# A minibinder against a methyltransferase type 12

The binder covers a helical surface of methyltransferase type 12 from a Verrucomicrobiales bacterium, where tryptophans, phenylalanines and aliphatic side chains lie among a few arginines. The binding outcomes here rest on computational assessment of predicted structures, and neither is measured.

Target sequence: MSDALNQFDPLARPYRLLEYLVFQKSLEQCRFALLPALAGCRRVVTIGEGDGRFVAELVRRYPEIEVDCLEGSQAMIARARAWLPEQAAVTFHHADAFCWDYPVAEYDAVVTCFFLDCFRETTLADWVPRVQQALRPAGCWAVAEFCEGGSGWRRWRSQFWLGIMYAFFRILTSLEAKRLPNWKRLLTETGGRVQEEGTIHGGLLEWSTWCWENTRKFA

Starting binder, 93 residues: MRRRLRLTPEQREILKQELLERVKRVQEHAFKDDSVLREFFDQILEAISAGDPEALEELIKEIQRRYAGDGSYNPEAVELLLEMIRFAIALLR

A model of the two together, with the target as the first chain:
Amino acid sequence: MSDALNQFDPLARPYRLLEYLVFQKSLEQCRFALLPALAGCRRVVTIGEGDGRFVAELVRRYPEIEVDCLEGSQAMIARARAWLPEQAAVTFHHADAFCWDYPVAEYDAVVTCFFLDCFRETTLADWVPRVQQALRPAGCWAVAEFCEGGSGWRRWRSQFWLGIMYAFFRILTSLEAKRLPNWKRLLTETGGRVQEEGTIHGGLLEWSTWCWENTRKFA
Amino acid sequence: MRRRLRLTPEQREILKQELLERVKRVQEHAFKDDSVLREFFDQILEAISAGDPEALEELIKEIQRRYAGDGSYNPEAVELLLEMIRFAIALLR
Repeated sequence: MSDALNQFDPLARPYRLLEYLVFQKSLEQCRFALLPALAGCRRVVTIGEGDGRFVAELVRRYPEIEVDCLEGSQAMIARARAWLPEQAAVTFHHADAFCWDYPVAEYDAVVTCFFLDCFRETTLADWVPRVQQALRPAGCWAVAEFCEGGSGWRRWRSQFWLGIMYAFFRILTSLEAKRLPNWKRLLTETGGRVQEEGTIHGGLLEWSTWCWENTRKFA
Repeated sequence: MRRRLRLTPEQREILKQELLERVKRVQEHAFKDDSVLREFFDQILEAISAGDPEALEELIKEIQRRYAGDGSYNPEAVELLLEMIRFAIALLR
């Protein structure tokens, strides 16, 4: 495993601290807002989900879904397994998400919850098309992320907390991301369009689902 | 209320300075014209600089008491003040 995989282990702690002090249940609420979009899916991949609470709720609600979980941290995989029933249709892949061989056009959905904010745009730009190509033609990419806010007090509140969060990243990890990447532009540039969206916690958090025109025509 | 950040003293000091900088930015840009809330920002900055979580706890009570039922204030700005103070207390302890 590369040093990049080891660098991601500390990221769970900053989110838990912010969750406890500021966001409370809002991070979980934001993740769970994605769940209705996954109804009727047969195969889903989650990327960097963390401690497994989302995946546990996903398979609890929709036991027919087969879930691939990409996670760079063995410690996080172990914590995630503790939430799952023994018979859950969940396969954990201890893998670098940026190096994994994504199957082409096989997933009904890709899910990233508070994952994209950890990386620079240049890293994401090479990776986004590979993940998008893993979606089958009617599939979606479900995203939960921090929101930069709109205007007025919500913007200043978002900028304040994003600044604190990235100070934590700088101190507690070797990642040098200093600001929220413009991941929406990256998805748009590959042809993605927002399908549904909403905000949580007064606009500090957002969730969205993204779809692509059927440019992959193998079935 | 007991809250622990598992930080070295150096890490804690770096975050304290970042917090001071970002609180000052909110005060200077969002409250520059005048606001009853600028006075609370001064007190927050002073208490963080002094490393005084008890002063911050008293500020929470004062803010809640003053703005309970007061429709002339911006509730989103009050919420941000309280969030800043709670985070500062956790950082200092």

Each variant edits the reference, the best binder so far, beginning with this one.

## 1. Positions 22 and 83

The binder takes leucine in place of Arg22 and threonine in place of Glu83. Arg22 lies against target Phe160, Gly163 and Ile164, while Glu83 forms a salt bridge with target Arg157 and a hydrogen bond with Trp161.

In this model, the pair appears to leave the binder far worse at binding, and the reference stays. The variant cannot be placed reliably on the target, so contacts cannot explain the loss.

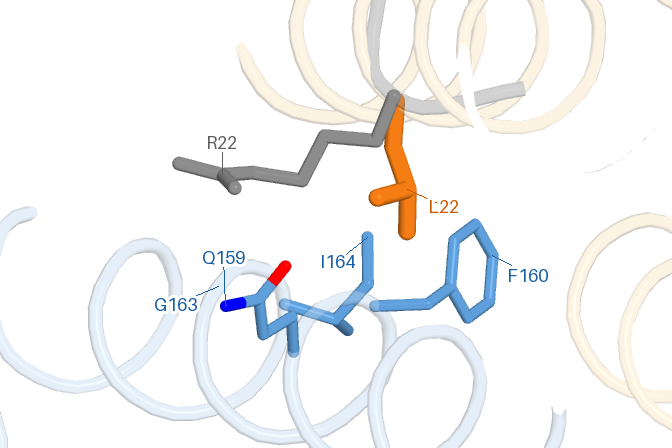
Leucine replacing Arg22 (old side chain gray, new orange, target blue), overlaid on the earlier pose beside target Phe160, Gly163 and Ile164. These views use one predicted model apiece and draw its polar contacts as dashes; the discussion ignores those that don't recur across predictions.

## 2. Positions 25 and 83

This variant has phenylalanine in place of Arg25, which grazes target Trp156, and glutamine in place of Glu83, the partner of target Arg157 and Trp161.

The model suggests that affinity stays about where it was, so neither edit is kept. Phe25 rests on Trp156, and Gln83 still touches Trp161 but loses both polar bonds. These may be dispensable, or offset by the added packing.

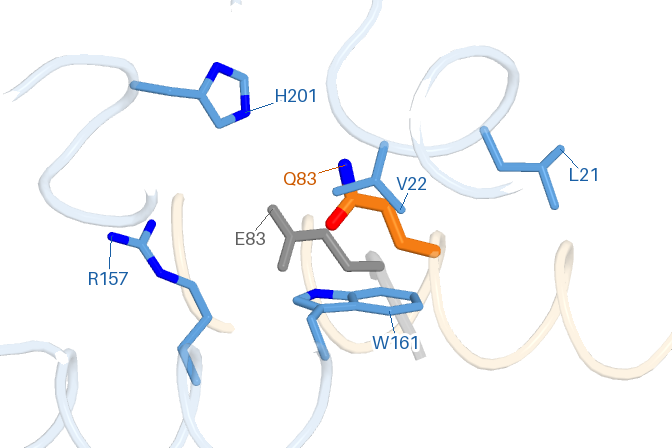
Glutamine replacing Glu83, with target Arg157 and Trp161.

## 3. Positions 14 and 25

The edits are lysine in place of Ile14, which touches target Ile171, and aspartate in place of Arg25, at the edge of target Trp156.

Predicted affinity roughly equals that of the reference, which stands. Lys14 still meets Ile171, probably through its hydrocarbon stem, and Asp25 only brushes Trp156. Both sites seem to tolerate charge.

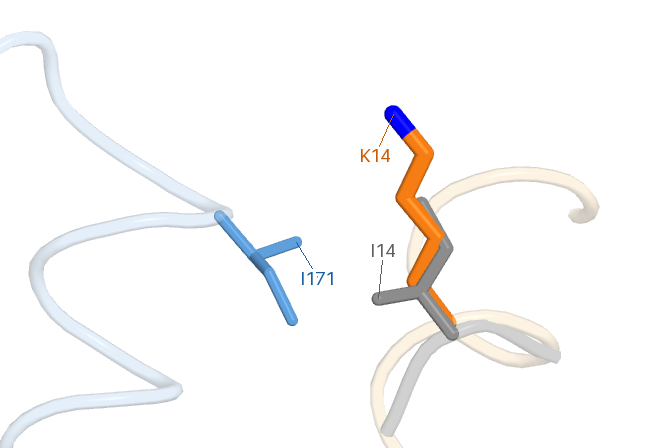
Lysine replacing Ile14, with target Ile171.

## 4. Positions 18 and 74

Here the binder has glutamine in place of Glu18 and phenylalanine in place of Asn74. Glu18 touches target Ala167 and pairs with Arg170, and the loop residue Asn74 touches target Trp153.

Modelled binding appears no better or worse, and the edits are dropped. Gln18 keeps Ala167 without the salt bridge, while Phe74 finds no stable partner. The bridge probably adds little, as is common for exposed ion pairs.

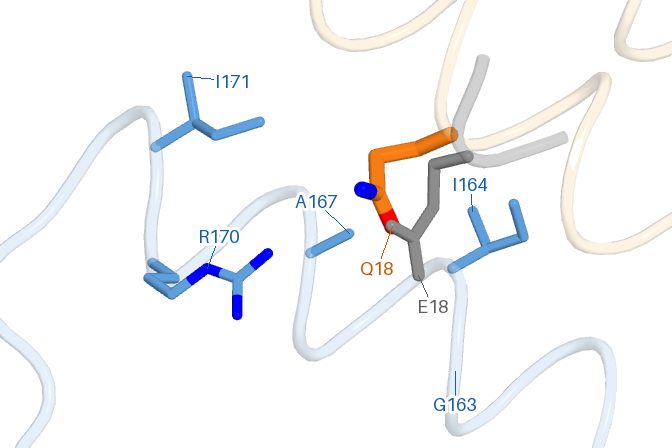
Glutamine replacing Glu18, with target Ala167 and Arg170.

## 5. Positions 15 and 79

This variant carries glutamate in place of Leu15 and glutamine in place of Glu79. Leu15 nestles among target Ala167, Phe168 and Ile171, whereas Glu79 makes no lasting contact.

The model suggests much lower affinity, so the reference is retained. Glu15 has the same neighbours, Gln79 skims target Arg157, and binder Leu19 loses target Ile164. The likely cost is a carboxylate shielded from water by nonpolar groups, though neither edit is tested alone.

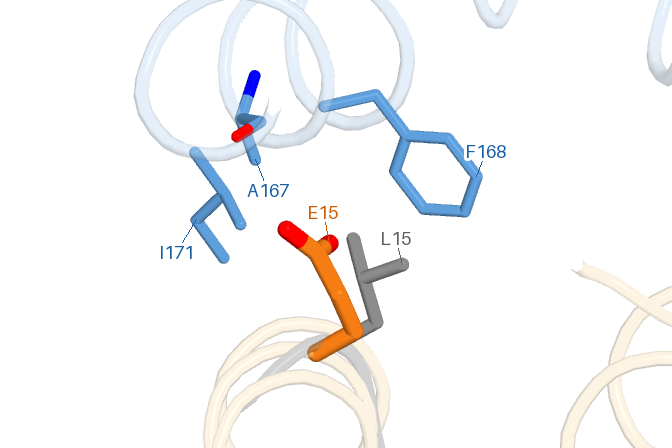
Glutamate replacing Leu15, with target Ala167, Phe168 and Ile171.

## 6. Positions 31 and 80

The edits are asparagine in place of Phe31 and arginine in place of Leu80. Both old residues lie against target Trp153, and Leu80 also meets target Arg157.

Predicted affinity trails the reference by a wide margin, and the variant is set aside. Asn31 loses its hold, and Arg80 brings positive charge close to Arg157. The binder shifts, pulling its Ala30 and Ala77 off Trp153. Lost aromatic packing and charge repulsion could both contribute.

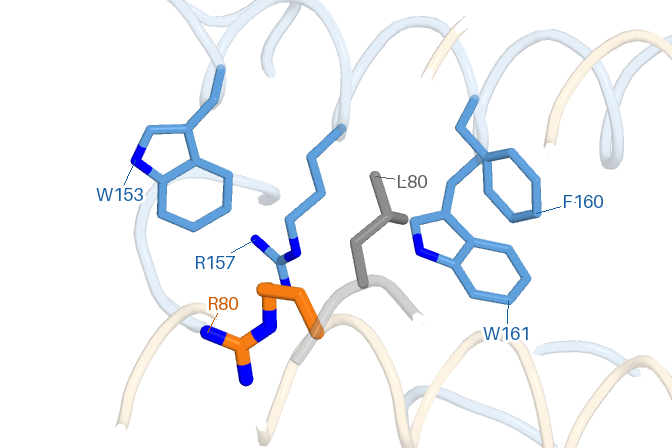
Arginine replacing Leu80, with target Trp153 and Arg157.

## 7. Positions 3 and 11

The binder takes serine in place of Arg3, which grazes target Tyr20, and methionine in place of Gln11, which touches target Ile171.

In this model, the edits appear to make little difference to binding and are not kept. Ser3 has no steady contact, while Met11 reaches both Ile171 and target Leu172. Extra nonpolar contact at this edge seems to offer little.

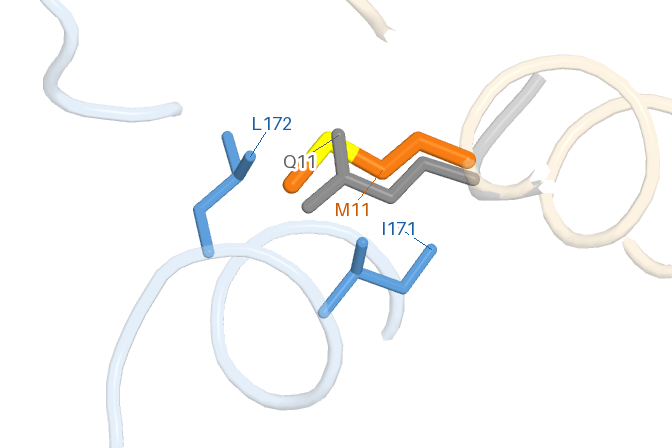
Methionine replacing Gln11, with target Ile171 and Leu172.

## 8. Positions 29 and 80

This variant has asparagine in place of His29, which rests on target Trp156, and phenylalanine in place of Leu80, which meets target Trp153 and Arg157.

The model suggests higher affinity than before, and the variant becomes the reference. Asn29 keeps Trp156, while Phe80 extends the old contacts to target Phe160 and Trp161. Binder Glu76 gains a salt bridge to Arg157 as Glu83 lets go of Arg157 and Trp161. A large, uncharged ring plausibly fills this aromatic hollow better, but Asn29 may share the credit.

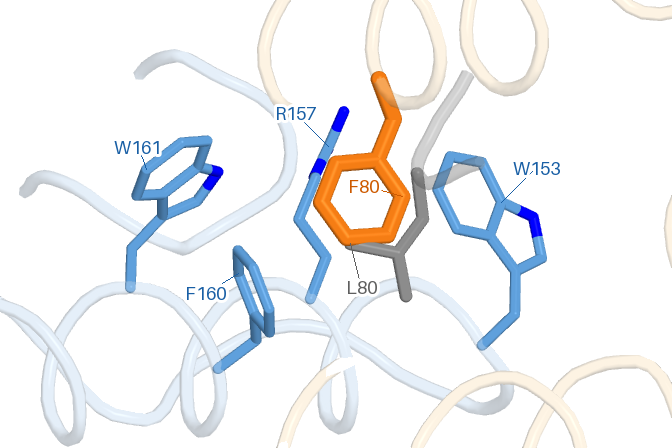
Phenylalanine replacing Leu80, with target Trp153, Arg157, Phe160 and Trp161.

## 9. Positions 11 and 90

The edits are aspartate in place of Gln11, beside target Ile171, and lysine in place of Ala90, which lightly touches target Leu21.

Predicted affinity about matches the reference, which is unchanged. Asp11 keeps Ile171, and Lys90 lies along Leu21 and hydrogen-bonds to the backbone of target Tyr20. That bond may merely replace one to water.

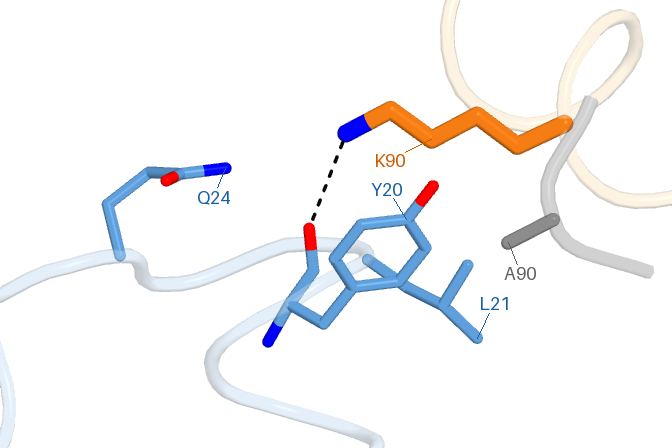
Lysine replacing Ala90, with target Tyr20 and Leu21.

## 10. Positions 4 and 26

Here the binder has glutamate in place of Arg4, which lacks a steady target contact, and isoleucine in place of Val26, which touches target Phe160.

Modelled binding appears much the same, so both edits are dropped. Glu4 also stays free, and Ile26 spans target Trp156 and Phe160. Valine probably supplies enough bulk already.

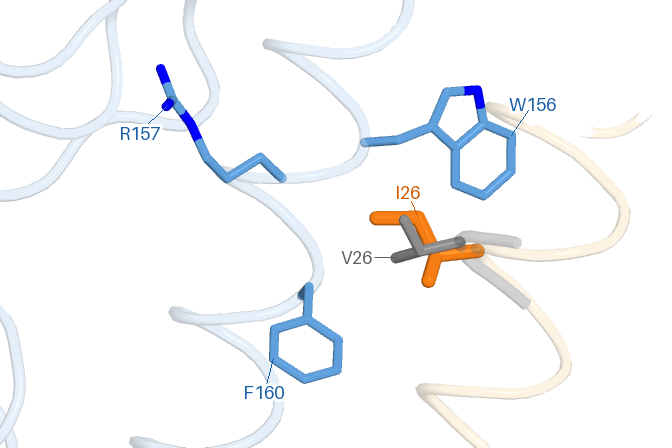
Isoleucine replacing Val26, with target Trp156 and Phe160.

## 11. Positions 30 and 74

This variant carries serine in place of Ala30, which touches target Trp153 and Trp156, and aspartate in place of Asn74, now just brushing target Trp153 and Arg154.

The model suggests that affinity holds about level, and the reference stays. Ser30 keeps only Trp153, while Asp74 forms a salt bridge with Arg154. The effects may be small, or may cancel.

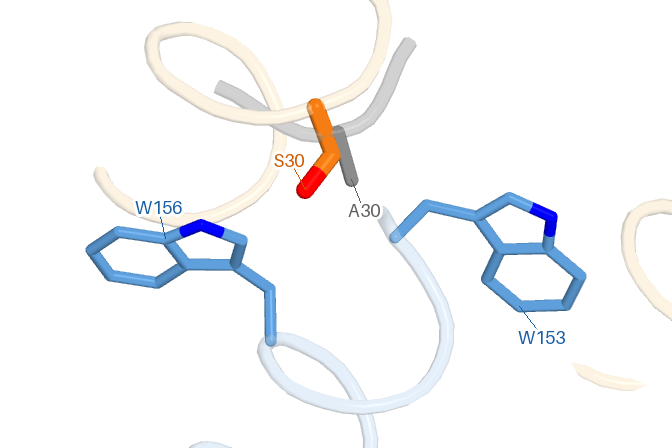
Serine replacing Ala30, with target Trp153 and Trp156.

## 12. Positions 83 and 87

The binder takes proline in place of Glu83 and leucine in place of Phe87. Glu83 now touches target Val22 and Phe23 and hydrogen-bonds to His201. Phe87 sits among target Leu21, Val22, Trp161, Ile164 and Phe168.

Predicted affinity is on a par with the reference, so the edits are not kept. Pro83 meets Trp161, and Leu87 retains Leu21, Trp161 and Ile164. A smaller hydrophobic residue apparently suffices at 87, and the contacts do not explain why a helical proline is tolerated.

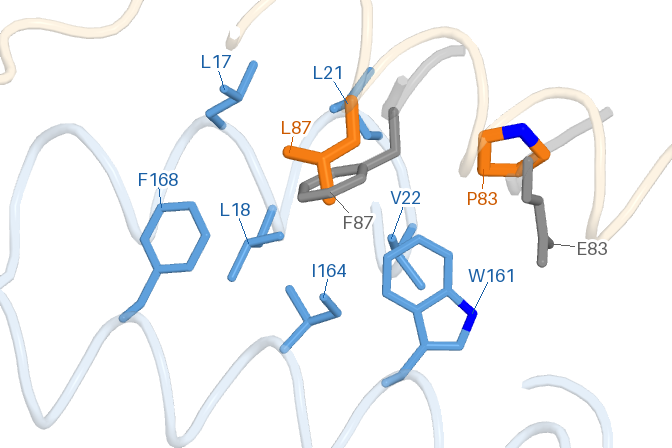
Leucine replacing Phe87 and proline replacing Glu83, with target Leu21, Val22, Trp161, Ile164 and Phe168.

## 13. Positions 7 and 18

The edits are valine in place of Leu7, which touches target Leu172, and tryptophan in place of Glu18, the partner of target Ala167 and Arg170.

In this model, binding appears neither stronger nor weaker, and the reference stands. Val7 keeps Leu172. Trp18 gives up the salt bridge and covers target Gly163, Ile164 and Ala167, but binder Leu15 and Arg22 lose those contacts. The ring seems to take over surface that is already covered.

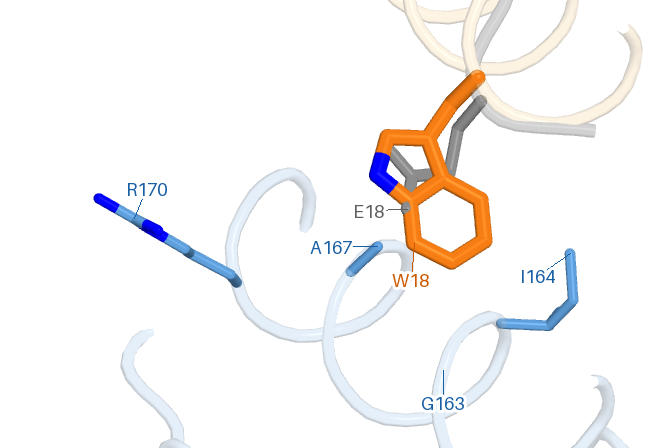
Tryptophan replacing Glu18, with target Gly163, Ile164, Ala167 and Arg170.

## 14. Positions 22 and 84

This variant has leucine in place of Arg22, which lies against target Phe160, Gly163 and Ile164, and valine in place of Met84, which also meets Phe160.

The model suggests that affinity rises, making this the new reference. Both new residues keep the old partners, while binder Val26 moves from Phe160 to target Trp156. Leucine may suit this nonpolar patch better than charged arginine, though the edits are not separated. Leu22 also appears in variant 1, so that loss probably involves Thr83 or the different background.

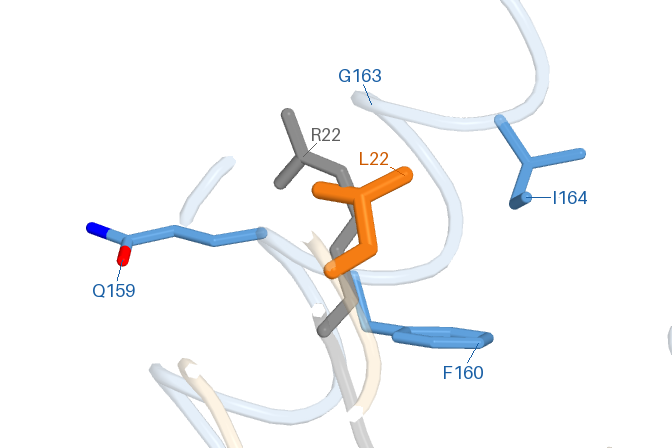
Leucine replacing Arg22, with target Phe160, Gly163 and Ile164.

## 15. Positions 25 and 38

The edits are glutamate in place of Arg25, now resting on target Trp156, and serine in place of Arg38, which has no steady target contact.

Predicted affinity roughly equals that of the reference, and neither edit is kept. Glu25 still meets Trp156, and Ser38 stays clear of the target. Position 25 again seems indifferent to charge.

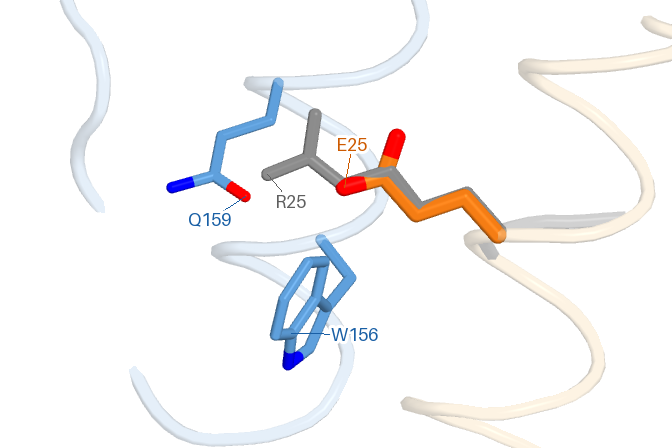
Glutamate replacing Arg25, with target Trp156 and Gln159.

## 16. Positions 84 and 90

The binder takes alanine in place of Val84, beside target Phe160, and glutamine in place of Ala90, now beside target Leu17.

Modelled binding appears about as good as before, so the reference stays. Both partners are retained, and binder Val26 returns to Phe160. Position 84 seems to need little bulk.

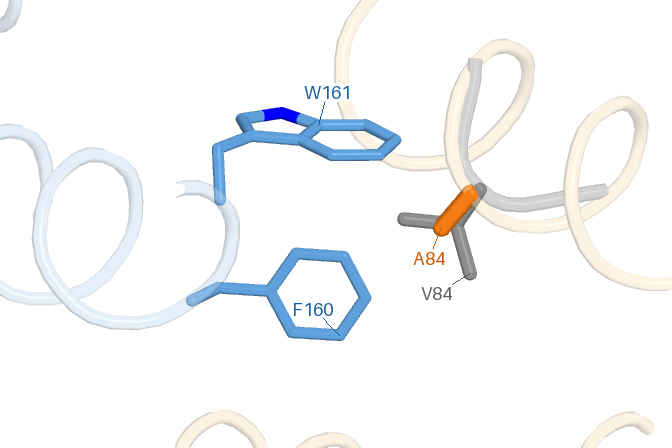
Alanine replacing Val84, with target Phe160 and Trp161.

## What this target wants

The best design is variant 14, which carries Leu22, Asn29, Phe80 and Val84 and is predicted to bind better than the start, with a confidently modelled interface.

Final binder: MRRRLRLTPEQREILKQELLELVKRVQENAFKDDSVLREFFDQILEAISAGDPEALEELIKEIQRRYAGDGSYNPEAVEFLLEVIRFAIALLR

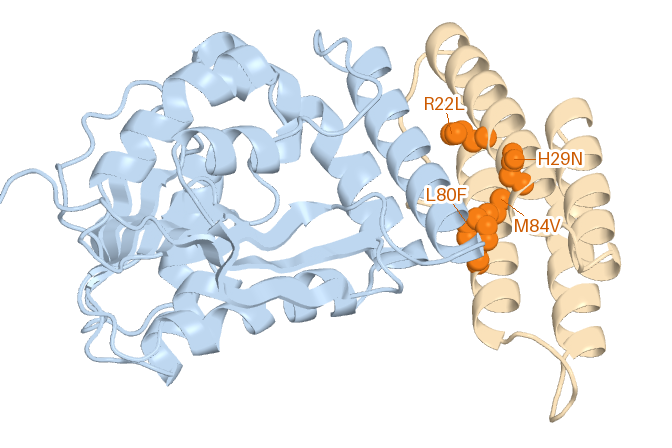
The final complex, target pale blue and binder pale orange, with side chains that differ from the start as orange spheres.

The predictions favor a continuous hydrophobic face, although every edit is tested as part of a pair. Binder Phe80 sits among target Trp153, Arg157, Phe160 and Trp161. Leucine at 22 and a small nonpolar residue at 84 join binder Leu19 and Val23 around target Phe160. Binder Leu15 covers target Phe168 and Ile171, Phe31 holds Trp153, and phenylalanine or leucine at 87 fits between Leu21, Trp161 and Ile164.

The models argue against glutamate at binder position 15, arginine at 80 together with asparagine at 31, and threonine at 83 together with leucine at 22. Positions 11, 14, 18, 25, 74 and 90 accept varied side chains, and variants that add salt bridges or hydrogen bonds at this rim show no predicted gain.